# Refining a minibinder against a transglycosylase

The starting design is a 77-residue helical minibinder that rests mainly on its third and fourth helices against its target, a transglycosylase. Every structure and binding effect described here is predicted by computation, not measured in a laboratory.

Target sequence: MNEIICDKCAATFTPDMIEIQNRVITQDEEHNDIIEQYYECPICGTHYTITITDRVQRIAIQKRRQLQTAVKNAIRARRPARAQTYKNKEKELADDIQARAKMLKEQYAEYTEE

Starting design: WLPRDVIQAYKNAAAKLGSKDAMKLALELERLYDKYGLKSKKARKAMKLTPEIYEASGGDLSSAELIIFIMQVINYI

Folding the sequences together gives this model.
Amino acid sequence: MNEIICDKCAATFTPDMIEIQNRVITQDEEHNDIIEQYYECPICGTHYTITITDRVQRIAIQKRRQLQTAVKNAIRARRPARAQTYKNKEKELADDIQARAKMLKEQYAEYTEE
Amino acid sequence: WLPRDVIQAYKNAAAKLGSKDAMKLALELERLYDKYGLKSKKARKAMKLTPEIYEASGGDLSSAELIIFIMQVINYI
Repeated sequence: MNEIICDKCAATFTPDMIEIQNRVITQDEEHNDIIEQYYECPICGTHYTITITDRVQRIAIQKRRQLQTAVKNAIRARRPARAQTYKNKEKELADDIQARAKMLKEQYAEYTEE
Repeated sequence: WLPRDVIQAYKNAAAKLGSKDAMKLALELERLYDKYGLKSKKARKAMKLTPEIYEASGGDLSSAELIIFIMQVINYI
């Protein structure tokens, strides 16, 4: 059974009892939304942040998808050197996305409390 | 994202975490997708949203979060 324990109230619940939610928690200096994706304990309401994105992160995610498509297109066109160049760029961007995801959770942790 | 790419990403994430429960659910989702497809609007929405959150996290999800994502799709198939 896939049970989750809330570390605040010690209740157990199943994943089907929750709904993943989105909210704008603040804006950056250029007035772009900072968006949190989260869920709440269905028993006590304790807030659990999954991830936080800013505009830079959202753009990076879209750019990574474009690079993935470019790799597939280069392979279809039988251009392995081009495919490898795009794959290298995609990997560098993936590392940047991961690092920024960690930074954003730490930077905006205060905004997710209540 | 194509549904098979998403299912493969869930399998890969479950293996990386060493989560038997997430792997069992990812395989169940694959079996259900093979049999029934994605006809529910909610299932299609969940299948689209969860890879976006996975990508935004940089692949750094807990086992609980991964299980939640997979179950959301299964429940709506």

On binder helix 4, I68 nestles among the target's I4, I18, I20 and Y39, while F69, M71 and N75 lie against the surrounding surface. On helix 3, E55 forms a salt bridge with target R65, and A56 makes a backbone hydrogen bond to target Q57. Each mutant is built on the best design so far, called the incumbent, and compared with it.

## 1. E55D

Introducing E55D into the binder decreases its predicted affinity. In helix 3, E55 lies against target I61 and pairs with target R65, whereas the mutant has no reliable bound arrangement. Aspartate keeps the charge but is one methylene shorter, so reach probably matters. E55 stays.

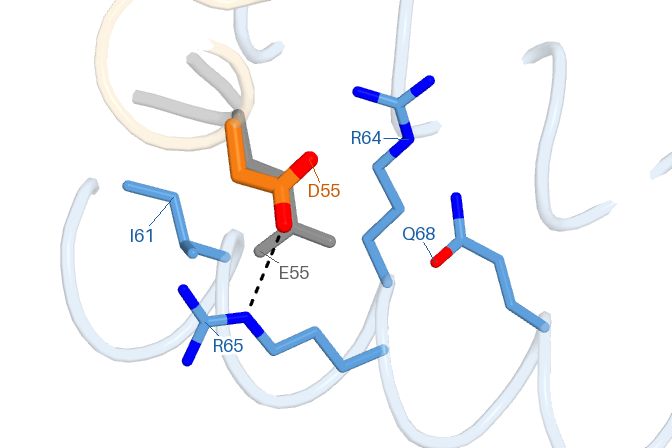
E55D beside target I61, R64, R65 and Q68, with the old side chain in gray, the new one in orange and target residues in blue. Each close-up shows one of several predicted models, with close polar atoms joined by dashes; the description keeps to bonds found in a majority of the models.

## 2. A56G

When A56G is introduced, the modelled complex is weaker. A56 bonds to target Q57 through the backbone, which glycine could also do, yet the mutant's placement is uncertain. Glycine's flexibility may loosen helix 3, and alanine is retained.

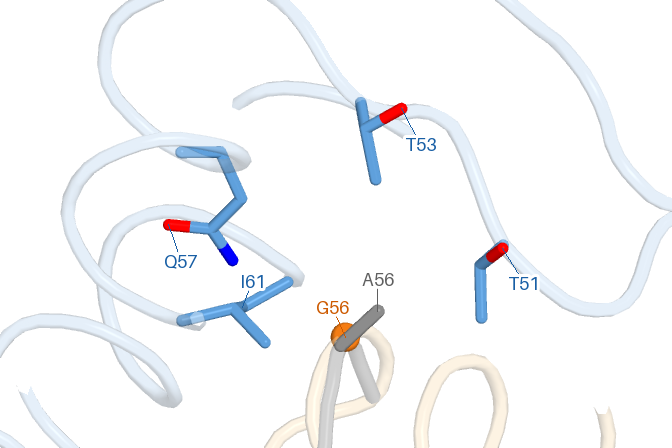
A56G with target T51, T53, Q57 and I61.

## 3. E52Q

The E52Q mutant is expected to associate less readily than the incumbent. E52, in helix 3, only grazes target R65, but its neutral counterpart leaves no dependable model of the complex. The acid may attract that arginine even without close contact. E52 remains.

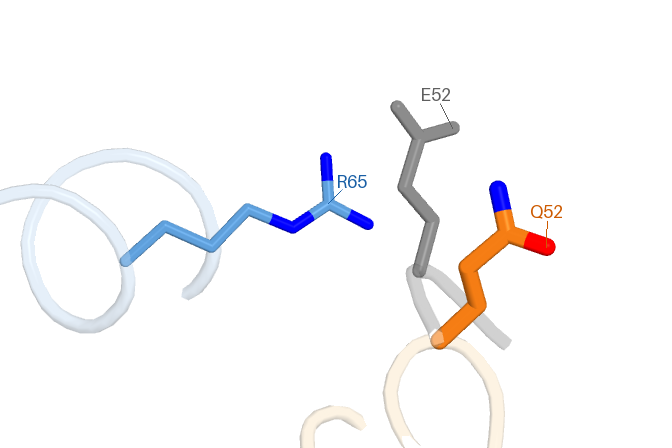
E52Q near target R65.

## 4. W1E

The predicted binding outcome for W1E is a loss. The binder's N-terminal tryptophan makes only glancing contact with target R65, and the mutant cannot be placed with confidence. An acid near arginine looks attractive, so the contacts do not explain this result. The incumbent stands.

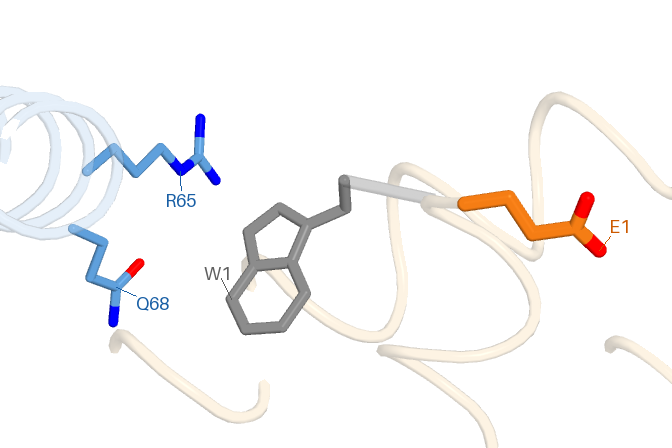
W1E laid onto the incumbent's pose, with target R65 and Q68.

## 5. N75K

In the computational screen, N75K is predicted to strengthen binding. The helix 4 asparagine simply rests on target D16, whereas lysine forms a salt bridge with target E19 and a hydrogen bond to the backbone of target I18. Its length and positive charge seem to suit this acidic stretch. Binder M71, Q72 and Y76 also gain contacts with target D16, I20 and E19, respectively. N75K is carried forward.

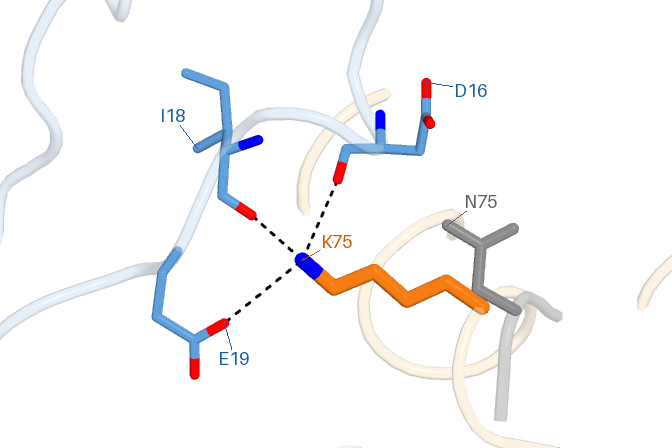
N75K with target D16, I18 and E19.

## 6. I53L/I68M

Introducing I53L/I68M sharply decreases predicted affinity. In the incumbent, I53 on helix 3 meets target I20 and Q37, and I68 on helix 4 fits among target I4, I18, I20 and Y39. The mutant yields no trustworthy binding geometry. Both replacements are hydrophobic, which suggests that shape matters, though neither can be blamed individually. Both isoleucines stay.

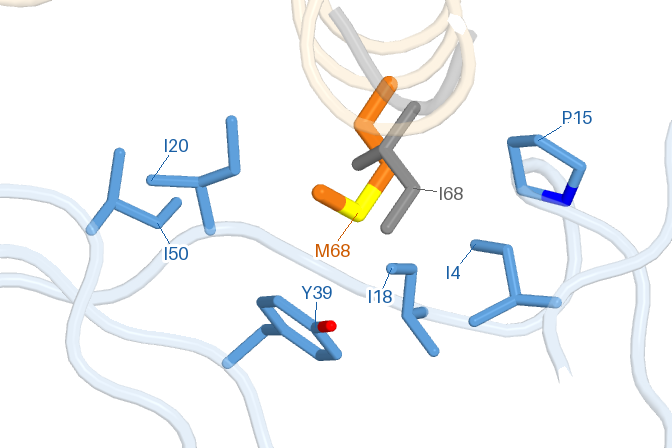
I68M amid target I4, P15, I18, I20, Y39 and I50.

## 7. S57T

With S57T introduced, the predicted complex is about as tight as before. The helix 3 serine skims target T51 and A101. Threonine, with its extra methyl group, settles against that T51, and binder D60 picks up target Q98. These added contacts apparently contribute little, and serine is kept.

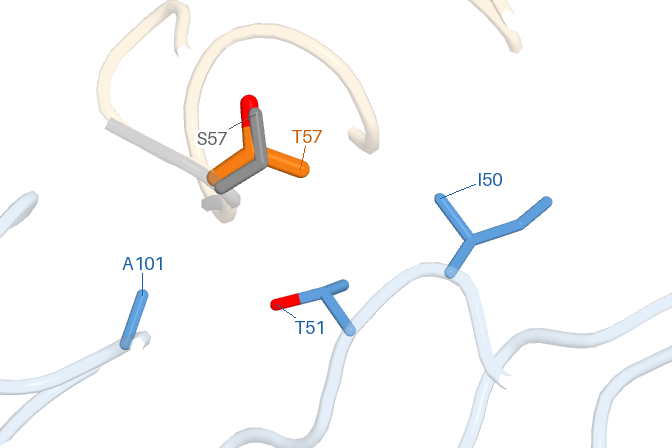
S57T with target I50, T51 and A101.

## 8. A64E

The A64E mutant is expected to associate about as readily as the incumbent. Alanine in helix 4 sits against target I4, while glutamate only brushes it, and binder D60 again meets target Q98. The site may be open enough for the charge to face solvent. The replacement is not adopted.

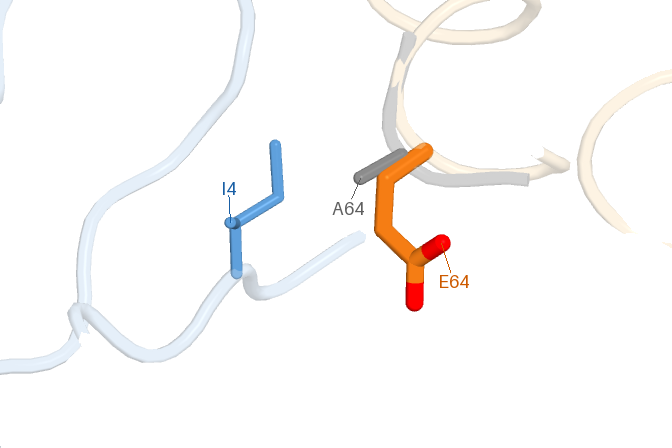
A64E beside target I4.

## 9. L25F/L61F

Against the incumbent, the computed outcome for L25F/L61F is a large loss. L25 in helix 2 contacts target N2, and the binder's loop residue L61 lightly touches target I50. With both enlarged, no convincing complex emerges. The rings may crowd the interface or the binder's own fold, but their effects cannot be separated. Both are discarded.

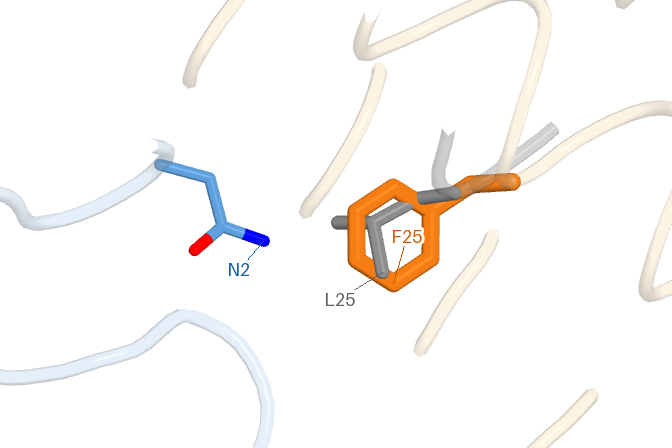
L25F beside target N2.

## 10. I67M

I67M is predicted to strengthen binding. Isoleucine at this helix 4 position contacts target P15, and methionine keeps that contact while also reaching target I4. A longer, flexible chain plausibly spans the two nonpolar residues better. This mutant becomes the incumbent.

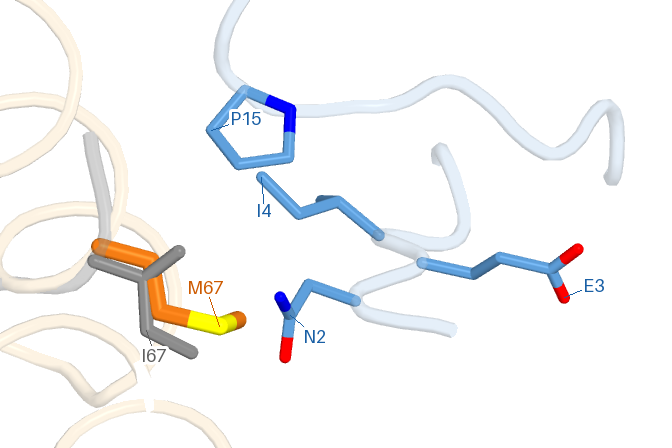
I67M with target N2, E3, I4 and P15.

## 11. M71F

Introducing M71F lowers the computed affinity. Both side chains extend from helix 4 onto target P15 and D16, and binder E52 even gains a salt bridge with target R65. The contacts leave the loss unexplained, although a rigid ring may adapt less well to this surface. M71 is retained.

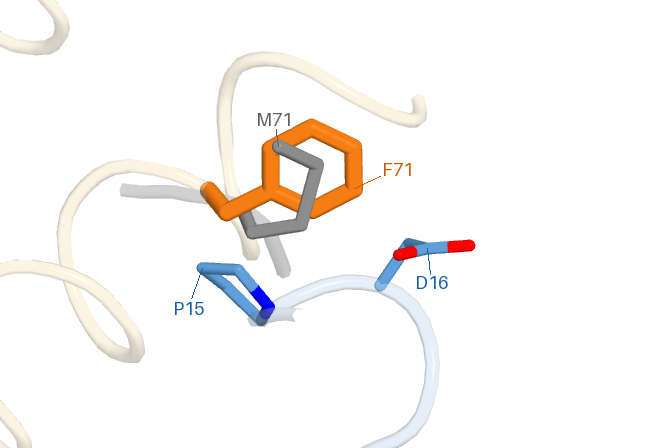
M71F against target P15 and D16.

## 12. E55K

When E55K is introduced, the predicted complex is weaker. The binder gives up this position's contact with target I61 and salt bridge with target R65, placing a positive charge beside the arginine instead. Repulsion probably outweighs the new pairing of binder E52 with target R65 and the contact of binder K75 with target D16. Together with E55D, this suggests that both charge and length count. Glutamate stays.

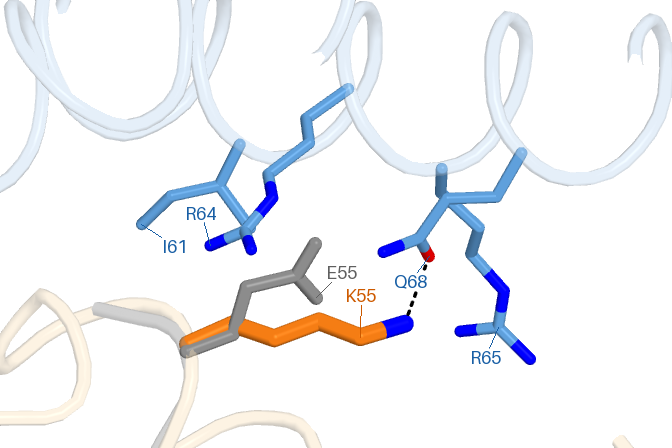
E55K with target I61, R64, R65 and Q68.

## 13. F69L

The F69L mutant is predicted to associate far more readily than the incumbent. Phenylalanine in helix 4 leans on target I20 and I50, while leucine keeps only the first. Losing a contact does not explain so large a gain, but the smaller side chain may let the helix seat more comfortably. F69L is carried forward.

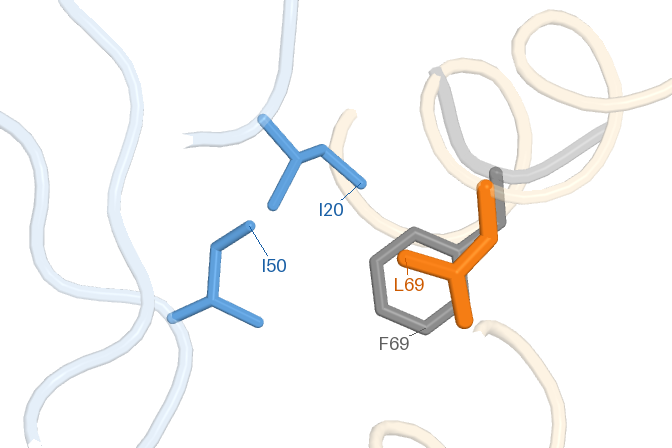
F69L with target I20 and I50.

## 14. W1Q/P51S

The modelled binding outcome for W1Q/P51S is a gain. W1 hardly reaches target R65, and P51 in helix 3 has no consistent target contact, but Q1 and S51 both hydrogen-bond to that arginine. Elsewhere, binder Q72 trades its bond to the backbone of target I18 for one to target E19, and binder L69 leaves target I20. Added polar partners for the arginine may account for the gain, though neither replacement is tested alone. Both join the incumbent.

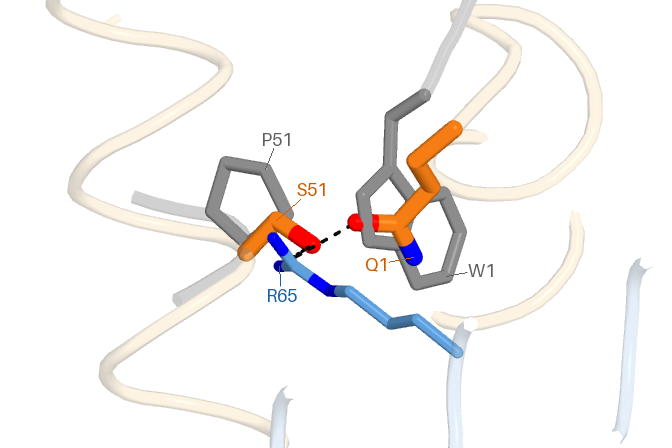
W1Q/P51S around target R65.

## 15. Y76K

In the screen, Y76K is predicted to leave binding essentially unchanged. At the end of helix 4, tyrosine and lysine alike only skirt target E19, so the new charge forms no salt bridge. Binder Q72 switches from target E19 back to the backbone of target I18, and binder L69 regains target I20. Y76 remains.

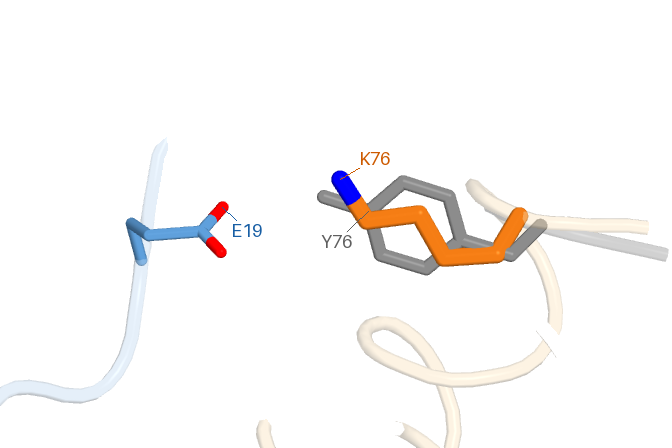
Y76K near target E19.

## 16. L61N

Introducing L61N leaves predicted affinity about the same. Either loop side chain makes only marginal contact with target I50, which may be why a polar one is tolerated. Binder I53 gains contact with target I50, while binder Q72 loses its bond to target E19. The incumbent is kept.

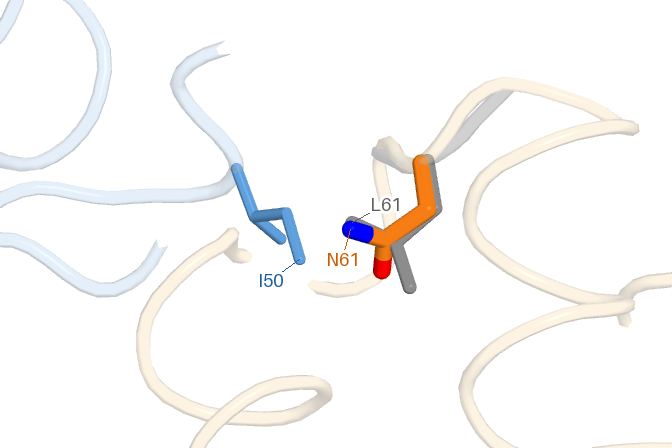
L61N near target I50.

## The final design

The best design carries W1Q/P51S/I67M/F69L/N75K. It is predicted to bind far better than the start, and its interface is modelled with confidence.

Final sequence: QLPRDVIQAYKNAAAKLGSKDAMKLALELERLYDKYGLKSKKARKAMKLTSEIYEASGGDLSSAELMILIMQVIKYI

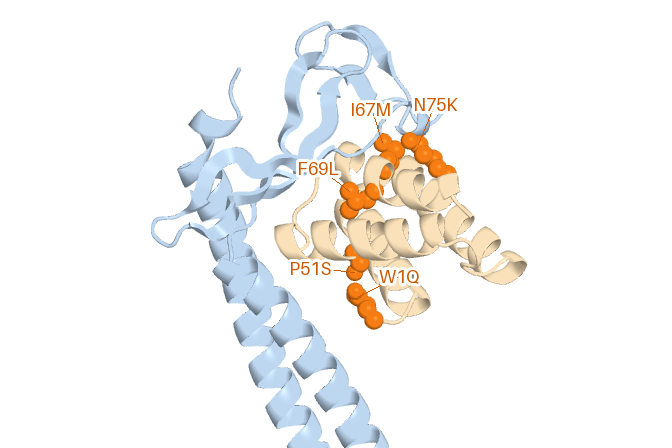
The whole final complex, with the target in pale blue, the binder in pale orange and side chains that differ from the start as orange spheres.

## What this target wants from a binder

Along binder helix 4, the predictions favor nonaromatic hydrophobic side chains: I68 in the cluster around target I18, I20 and Y39, flexible methionines at 67 and 71 over target P15, and leucine at 69. Beside these, they favor a long cation at 75 for target D16 and E19, with binder Q72 supplying hydrogen bonds.

Around target R65, they favor glutamates at binder positions 52 and 55, along with the neutral polar pair Q1 and S51. Alanine is preferred to glycine at binder position 56, while 57, 61, 64 and 76 each tolerate the single replacement tried.

The predictions argue against shortening or reversing the charged side chain at binder position 55, neutralizing 52, or placing glutamate at 1. They also disfavor phenylalanine at 69 or 71 and the combinations I53L/I68M and L25F/L61F.